A nanobody interface on a Limosilactobacillus flavin reductase

The surface covered on this Limosilactobacillus flavin reductase consists largely of loops, with short stretches of strand and helix beside them. The binder is a nanobody of 125 residues, numbered sequentially rather than by an antibody scheme. All structures and binding effects described here are computed, and none has been measured.

Target sequence: MNNLHSFTSDQLSTSDNYKLLSGLIIPRTIAWVSTLNEDGSVNLAPFSFFSSVPSSRPLITLGIGNKETGVPKDTVRNLLREKEGVVHIPNKDDLVTLNATSATIPYGQSEVTEQELNLVPSNVIKTPALATSRVRLETKLYKEVVVNDHTGKQDASVLLLEVVNYSIDPKIVDDRYYTNITQLDPLIRLSGPNYGHLYDIYSYDRPDHESQPS

Starting nanobody: QVQLVETGGGLVQAGGSLRLSCAASGRTFSDYFIAWFRQAPGTEREFVALILWNGKTYYADSVKGRFVISRDNDKNMAYLQMNSLKSEDTAIYYCGAPTYVDKRFRGILSRVAYWGQGTQVTVSS

Computed backbone of the complex, before any changes:
């Protein structure tokens, strides 16, 4: 039973380390992020290194690698400049369109135009939201953590975004703020080109804890 | 909820000048894209000029060099300074607030979330 394959990370290339991390850390939630370009057009791209931070502030994190060394993705450039963006939670009906928005396009061009997507005004921030989305998190930039490569040059960012407004389909969240998991039906990123959705759901009470109201 | 109100239209001689104003109320004005459009009788409403939240401006080819769009966020106002007016500039002028733009301004009319009532500009020869 002790026949595990063992590798030190320095034995592996950057690409092989990425394959292991992205292939083993699954399922991943997807943030489908709209941001404003300098010319007033809207950038829309998906990111799966996405989580919440359990703090008193309503924070999320996005881990975003550069296009190339020293060149951040358009989403990062826009978030650092405008200090805001909208995070959408996609479901399976979004898969084809979402995958198309993952393509690299020249800076200042808009995935929204290429996919003929409709946008609506947001409630608090100026960045528009995807009209068909059922869950929208309007965010402001709280903090960037710069990640450098071994030569000291930036090759990624971890962005902390503070949620300043929620817009949610009423079928997904009740009046006590509990999520209907099957109505949310989030699209999930898996290894490589693979996506999924929730399948089996198991419910267990936490040991030695007061029961949650429902 | 944004309300837009245009003022400053009127009758002017060819070669003259007018300044149109667009007063906005509601949400923070500094967040809006503000654009001017015009419609002559028997024509479709057409794009004239746009100013973004960051101060960048864009113009239709027919008005470049003659019209200047500007904004004053402290007063919640946008302006269209129209110089060297021609009879072809006669139209009802509207301000609007597009939600977003693309680099070619195609379909910008369908992206206007809020419209003003319009103000008549008449250029006499």
């Amino acid at each position: 039973m002790n026949n595990l394959h063992s590798f030190t990370s320095d034995q592996l290339s950057t690409s092989d380390n990425y394959k292991l991390l992205s292939g083993l850390i699954i399922p991943r939630t997807i943030a489908w992020v709209s941001t404003l370009n300098e010319d007033g057009s809207v950038n829309l791209a998906p990111f799966s290194f996405f989580s919440s931070v359990p703090s008193s502030r309503p924070l999320i994190t996005l881990g975003i690698g550069n296009k190339e060394t020293g060149v951040p993705k358009d989403t990062v450039r826009n978030l650092l400049r405008e200090k805001e963006g909208v995070v959408h939670i996609p479901n399976k009906d979004d898969l084809v369109t979402l995958n198309a928005t993952s393509a690299t396009i020249p800076y200042g061009q808009s995935e929204v135009t290429e996919q003929e997507l409709n946008l609506v005004p947001s409630n608090v921030i100026k960045t528009p939201a995807l009209a068909t989305s059922r869950v929208r998190l309007e965010t402001k930039l709280y903090k960037e953590v710069v990640v450098n490569d071994h030569t000291g040059k930036q090759d990624a960012s971890v962005l902390l975004l503070e949620v300043v407004n929620y817009s949610i389909d009423p079928k997904i969240v009740d009046d006590r703020y509990y999520t209907n998991i099957t109505q949310l039906d989030p699209l999930i990123r898996l290894s490589g080109p693979n996506y999924g959705h929730l399948y089996d759901i198991y419910s267990y009470d936490r040991p030695d804890h007061e029961s949650q109201p429902s | 909820q944004v309300q837009l109100v245009e003022t400053g239209g009127g009758l002017v001689q060819a070669g003259g000048s007018l300044r149109l104003s667009c007063a906005a109320s509601g949400r923070t004005f500094s967040d809006y894209f503000i654009a001017w459009f015009r419609q002559a009788p028997g024509t479709e409403r057409e794009f004239v000029a746009l100013i973004l939240w960051n101060g960048k401006t864009y113009y239709a080819d027919s008005v470049k060099g003659r019209f200047v769009i500007s904004r004053d966020n402290d007063k919640n106002m946008a302006y269209l300074q129209m110089n060297s007016l021609k009879s072809e500039d006669t139209a009802i002028y509207y301000c609007g607030a597009p939600t977003y733009v693309d680099k070619r301004f195609r379909g910008i009319l369908s992206r206007v979330a809020y419209w003003g009532q319009g103000t008549q500009v008449t250029v006499s020869s």

Each variant is built on and compared with the current lead, the best design up to that point. Initially this is the starting nanobody.

The first variant, L52E, replaces a CDR2 leucine that rests against target Asp39 and Gly40. It ranks worse, and the calculation cannot place it reliably on the target. A carboxylate here would lie near target Glu38 and Asp39, so charge repulsion may add to the loss of a nonpolar contact.

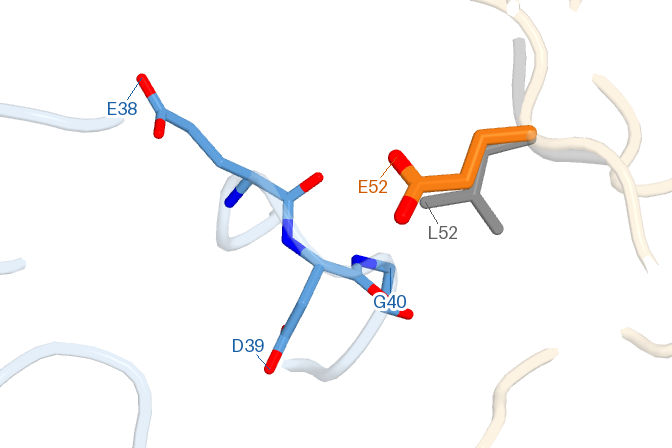
L52E overlaid on the earlier design's pose near target Glu38, Asp39 and Gly40, with the old side chain gray, the new one orange and target residues blue. Each close-up shows one of several predicted models, with close polar atoms joined by dashes; a bond that most other predictions lack is treated as absent in the text.

L52I exchanges the same leucine, over Asp39 and Gly40, for its isomer. This is also disfavored by the calculation, with no dependable pose. Isoleucine is similarly hydrophobic but branches closer to the backbone, which suggests that shape matters at this site.

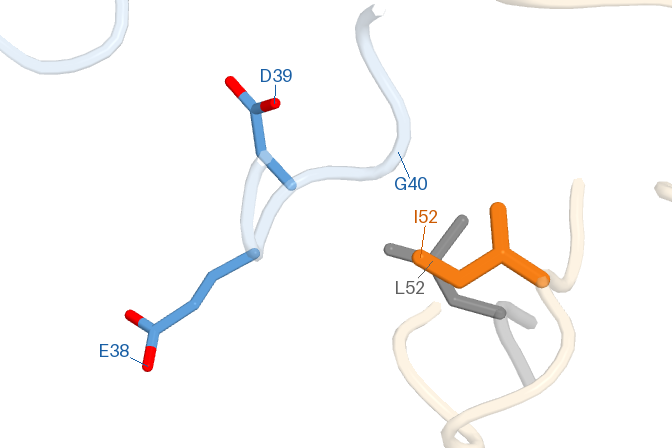
L52I beside target Glu38, Asp39 and Gly40.

In CDR1, D31Y replaces an aspartate lying against target Lys126. The replacement is predicted to impair binding, and the binding mode becomes uncertain. The ring may be too bulky for this stretch of target loop.

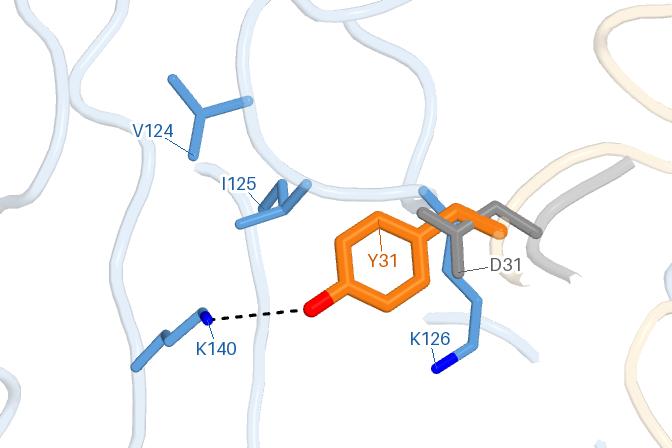
D31Y with target Val124, Ile125, Lys126 and Lys140.

T99V+V101I alters two CDR3 residues. Thr99 contacts target Val120, Pro121 and Pro128, while Val101 lies on target Gly40 and shares a backbone hydrogen bond with it. The variant ranks better and becomes the current lead. Both new residues keep these contacts, and binder Tyr58 gains a hydrogen bond to the backbone of target Asp39. Valine preserves the shape of threonine without its hydroxyl, plausibly suiting the nonpolar patch, and isoleucine adds a carbon near Gly40. Their separate contributions are unknown.

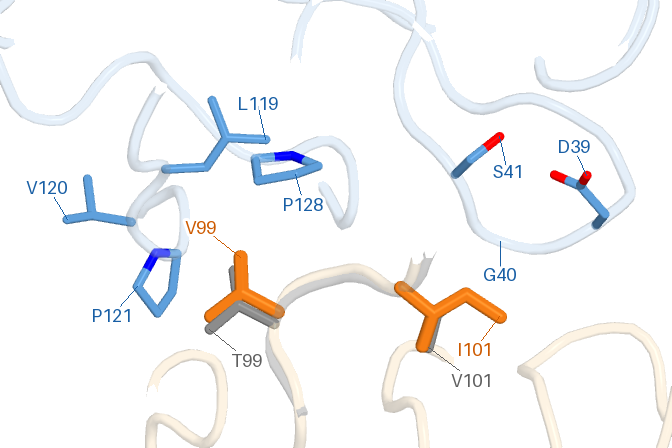
T99V+V101I with target Asp39 to Ser41, Leu119 to Pro121, and Pro128.

D102G removes a CDR3 side chain that leans on target Thr113. The change is predicted to be deleterious and leaves the complex poorly defined. Besides giving up that contact, glycine may make the loop too flexible.

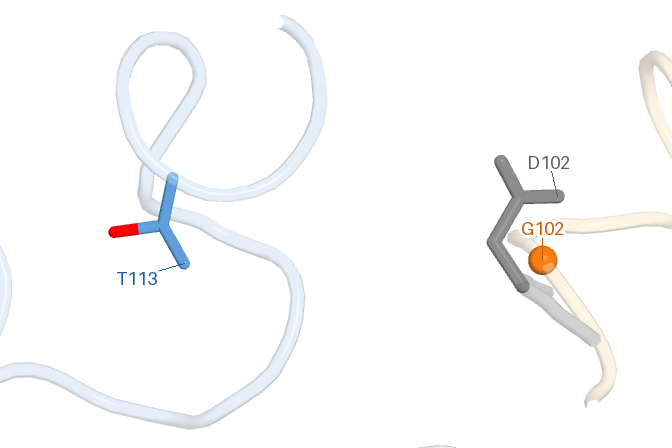
D102G next to target Thr113.

P98L replaces a CDR3 proline that has no persistent contact with the target. The calculation favors it, and it is carried into the current lead. Leu98 makes no steady contact either, but its neighbors adjust: binder Tyr100 hydrogen-bonds to the backbone of target Leu119, and binder Lys103 meets target Asp39. Meanwhile, binder Asp102 approaches the like-charged target Glu114, and binder Trp53 loses contact with target Gly40. The benefit is probably indirect, perhaps because removing the proline ring lets CDR3 settle differently.

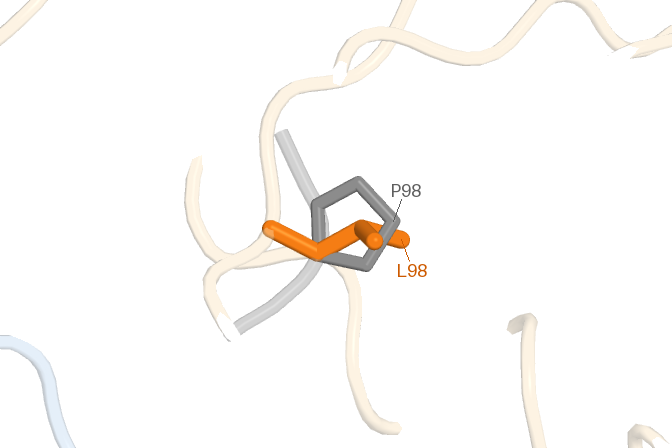
P98L, with no target residue close enough to be drawn.

Y32F+Y100V changes two tyrosines. Tyr32 only grazes target Pro121, whereas Tyr100 contacts target Val42, Leu119 and Pro128 and hydrogen-bonds to the Leu119 backbone. The variant ranks far worse, and no credible pose emerges. Valine probably cannot fill the space of the Tyr100 ring, although the lost hydroxyl of Tyr32 may also contribute.

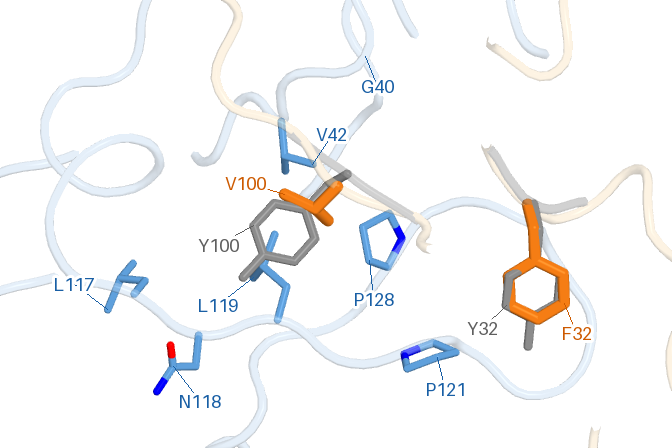
Y32F+Y100V overlaid on the earlier design's pose, with target residues including Val42, Leu119, Pro121 and Pro128.

R104I replaces a CDR3 arginine with no lasting target contact. It is predicted to impair binding. Ile104 likewise stays clear of the target, and elsewhere binder Trp53 loses its hydrogen bond to target Glu82. Direct contacts do not explain this, though the positive charge may complement nearby target Glu111 and Glu114 from a distance.

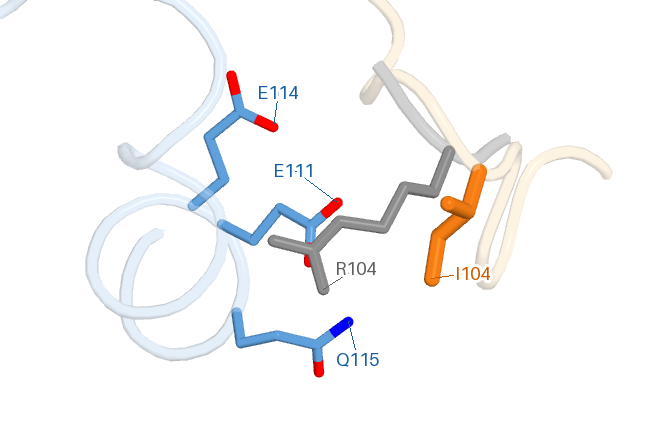
R104I near target Glu111, Glu114 and Gln115.

In CDR2, N54Y replaces an asparagine that hydrogen-bonds to the backbone of target Glu38. The calculation strongly disfavors the variant and finds no reliable placement for it. A long aromatic side chain is unlikely to reproduce a bond made by a compact amide, and may crowd the target loop.

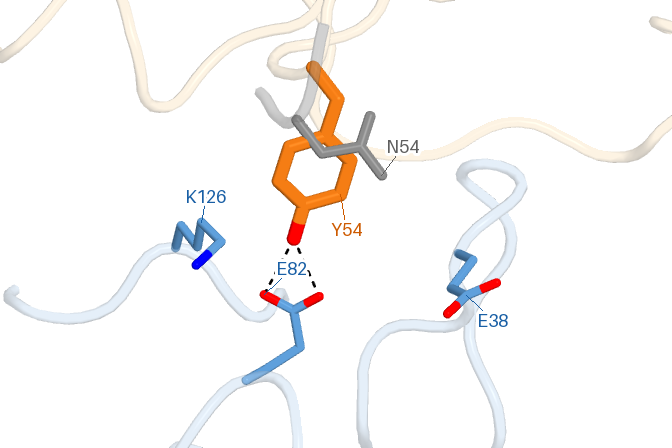
N54Y with target Glu38, Glu82 and Lys126.

V99D puts a carboxylate in place of the valine resting on target Pro121 and Pro128. This is predicted to be highly deleterious, and the pose is no longer well defined. Since both threonine and valine are accommodated, the likely cost is burying a charge against proline rings that cannot compensate for its lost hydration.

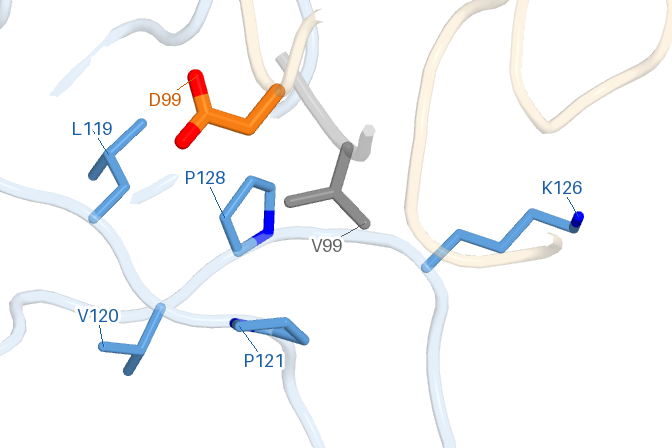
V99D among target Leu119, Val120, Pro121, Lys126 and Pro128.

F33H exchanges the CDR1 phenylalanine covering target Gly40 for histidine. It ranks much worse, without a trustworthy pose. Glycine leaves the target backbone open to a flat nonpolar ring, and the smaller, more polar imidazole presumably covers it less well.

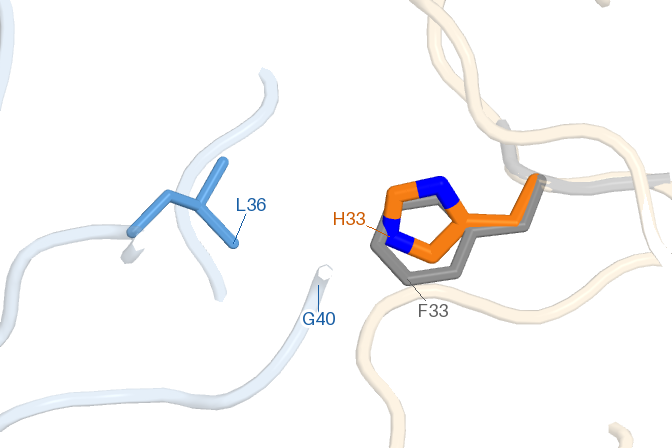
F33H overlaid on the earlier design's pose near target Leu36 and Gly40.

A113G removes a CDR3 methyl group that touches target Pro121. The replacement is predicted to be neutral and is not retained. Gly113 has no steady target contact, so the lost interaction appears to matter little.

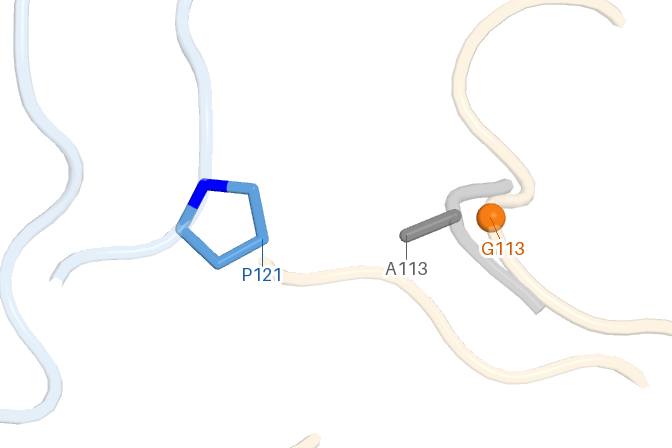
A113G beside target Pro121.

D31A+L52F replaces both the aspartate against target Lys126 and the leucine against target Asp39. Binding is predicted to be severely impaired, and the nanobody has no settled position. Alanine offers no polar group, and phenylalanine may be too large for position 52, but the two effects cannot be separated.

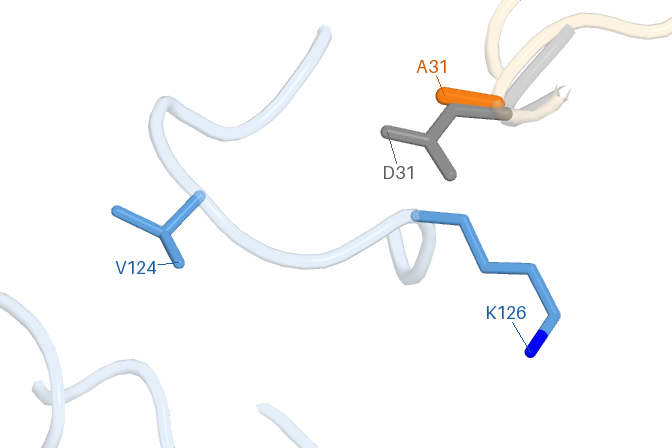
D31A, from D31A+L52F, overlaid on the earlier design's pose near target Val124 and Lys126.

L52Y+Y58N changes two residues facing target Asp39: Leu52 lies against it, and Tyr58 hydrogen-bonds to its backbone. The pair is strongly disfavored by the calculation, with an uncertain binding mode. Tyrosine at 52 may crowd the loop, while asparagine at 58 may be too short to reach it. Either could account for the result.

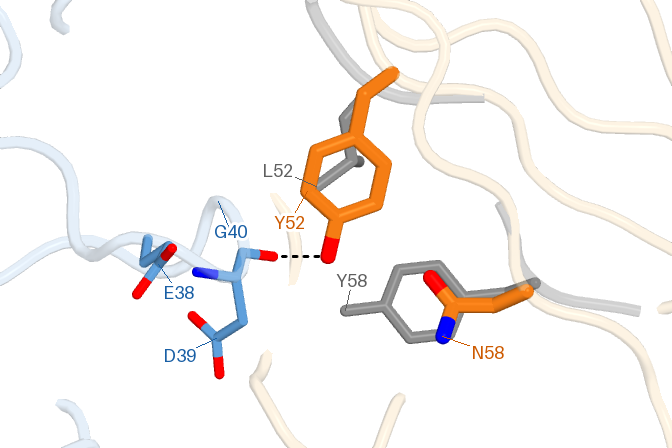
L52Y+Y58N with target Glu38, Asp39 and Gly40.

D31N converts the aspartate against target Lys126 into its amide. It is predicted to improve binding and joins the current lead. Asn31 keeps the lysine contact and adds a hydrogen bond to the backbone of target Val124. Elsewhere, binder Asp102 returns to target Thr113 and moves away from Glu114, while binder Lys103 leaves target Asp39. Unlike aspartate, asparagine can donate a hydrogen bond to a backbone carbonyl, and it does so without the bulk of tyrosine. This may outweigh losing a negative charge near the lysine.

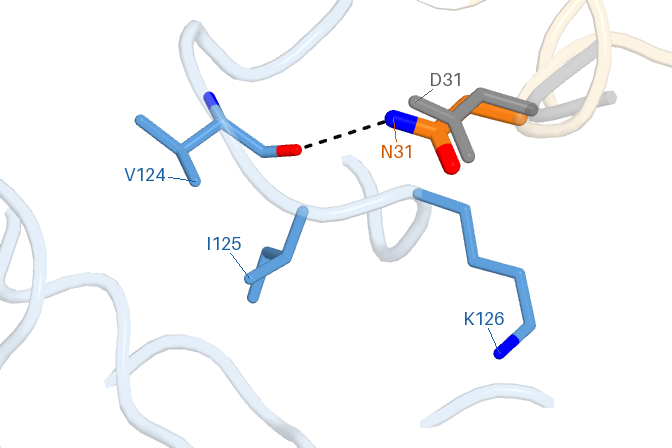
D31N with target Val124, Ile125 and Lys126.

Y100W enlarges the ring that contacts target Val42 and Leu119 and hydrogen-bonds to the Leu119 backbone. The variant ranks worse and is set aside. Trp100 keeps both packing partners and also reaches target Val112 and Pro128, but the hydrogen bond disappears. The wider nonpolar contact apparently fails to replace the polar anchor that tyrosine provides.

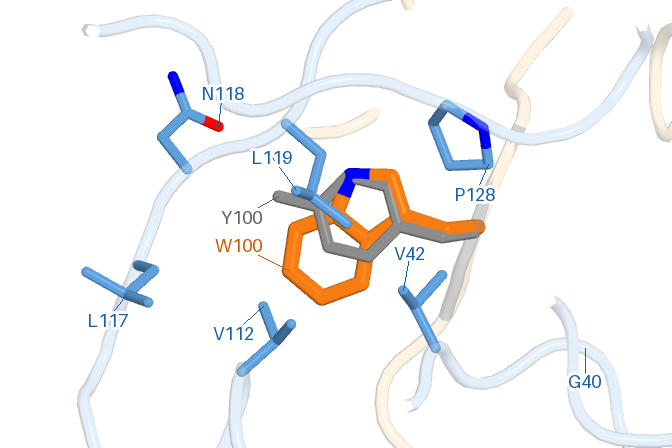
Y100W with target residues including Val42, Val112, Leu119 and Pro128.

The best design overall is therefore the starting nanobody with D31N+P98L+T99V+V101I. It ranks far better than the start, and its interface is predicted with confidence.

Final nanobody: QVQLVETGGGLVQAGGSLRLSCAASGRTFSNYFIAWFRQAPGTEREFVALILWNGKTYYADSVKGRFVISRDNDKNMAYLQMNSLKSEDTAIYYCGALVYIDKRFRGILSRVAYWGQGTQVTVSS

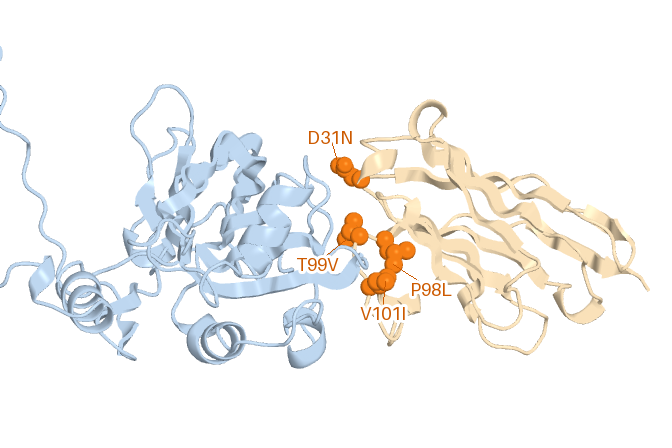
The final complex, with the target pale blue, the binder pale orange and the side chains that differ from the start as orange spheres.

Taken together, the predictions favor a binder that pairs closely fitted nonpolar side chains with hydrogen bonds to the target's backbone. Around target Glu38 to Gly40, they favor binder Phe33 and Leu52 for packing, Asn54 and Tyr58 for hydrogen bonding, and Ile101 with its backbone bond to Gly40. Binder Trp53, which was never varied, spans target Leu36 to Gly40 and Lys126 and bonds to Glu82. The target prolines at 121 and 128 suit a small, uncharged residue such as valine at binder position 99, and target Val42 and Leu119 suit tyrosine at 100. A compact hydrogen-bond donor is preferred at binder position 31. Within CDR3, the calculation also prefers leucine to proline at 98, and favors keeping Asp102 and Arg104.

The replacements it disfavors are acidic residues at binder positions 52 and 99, tyrosine at 31 or 54, histidine at 33 and glycine at 102. Even isoleucine at 52 and tryptophan at 100 rank worse, so on this target added or equivalent hydrophobicity is not expected to compensate for a poorer fit or a lost hydrogen bond.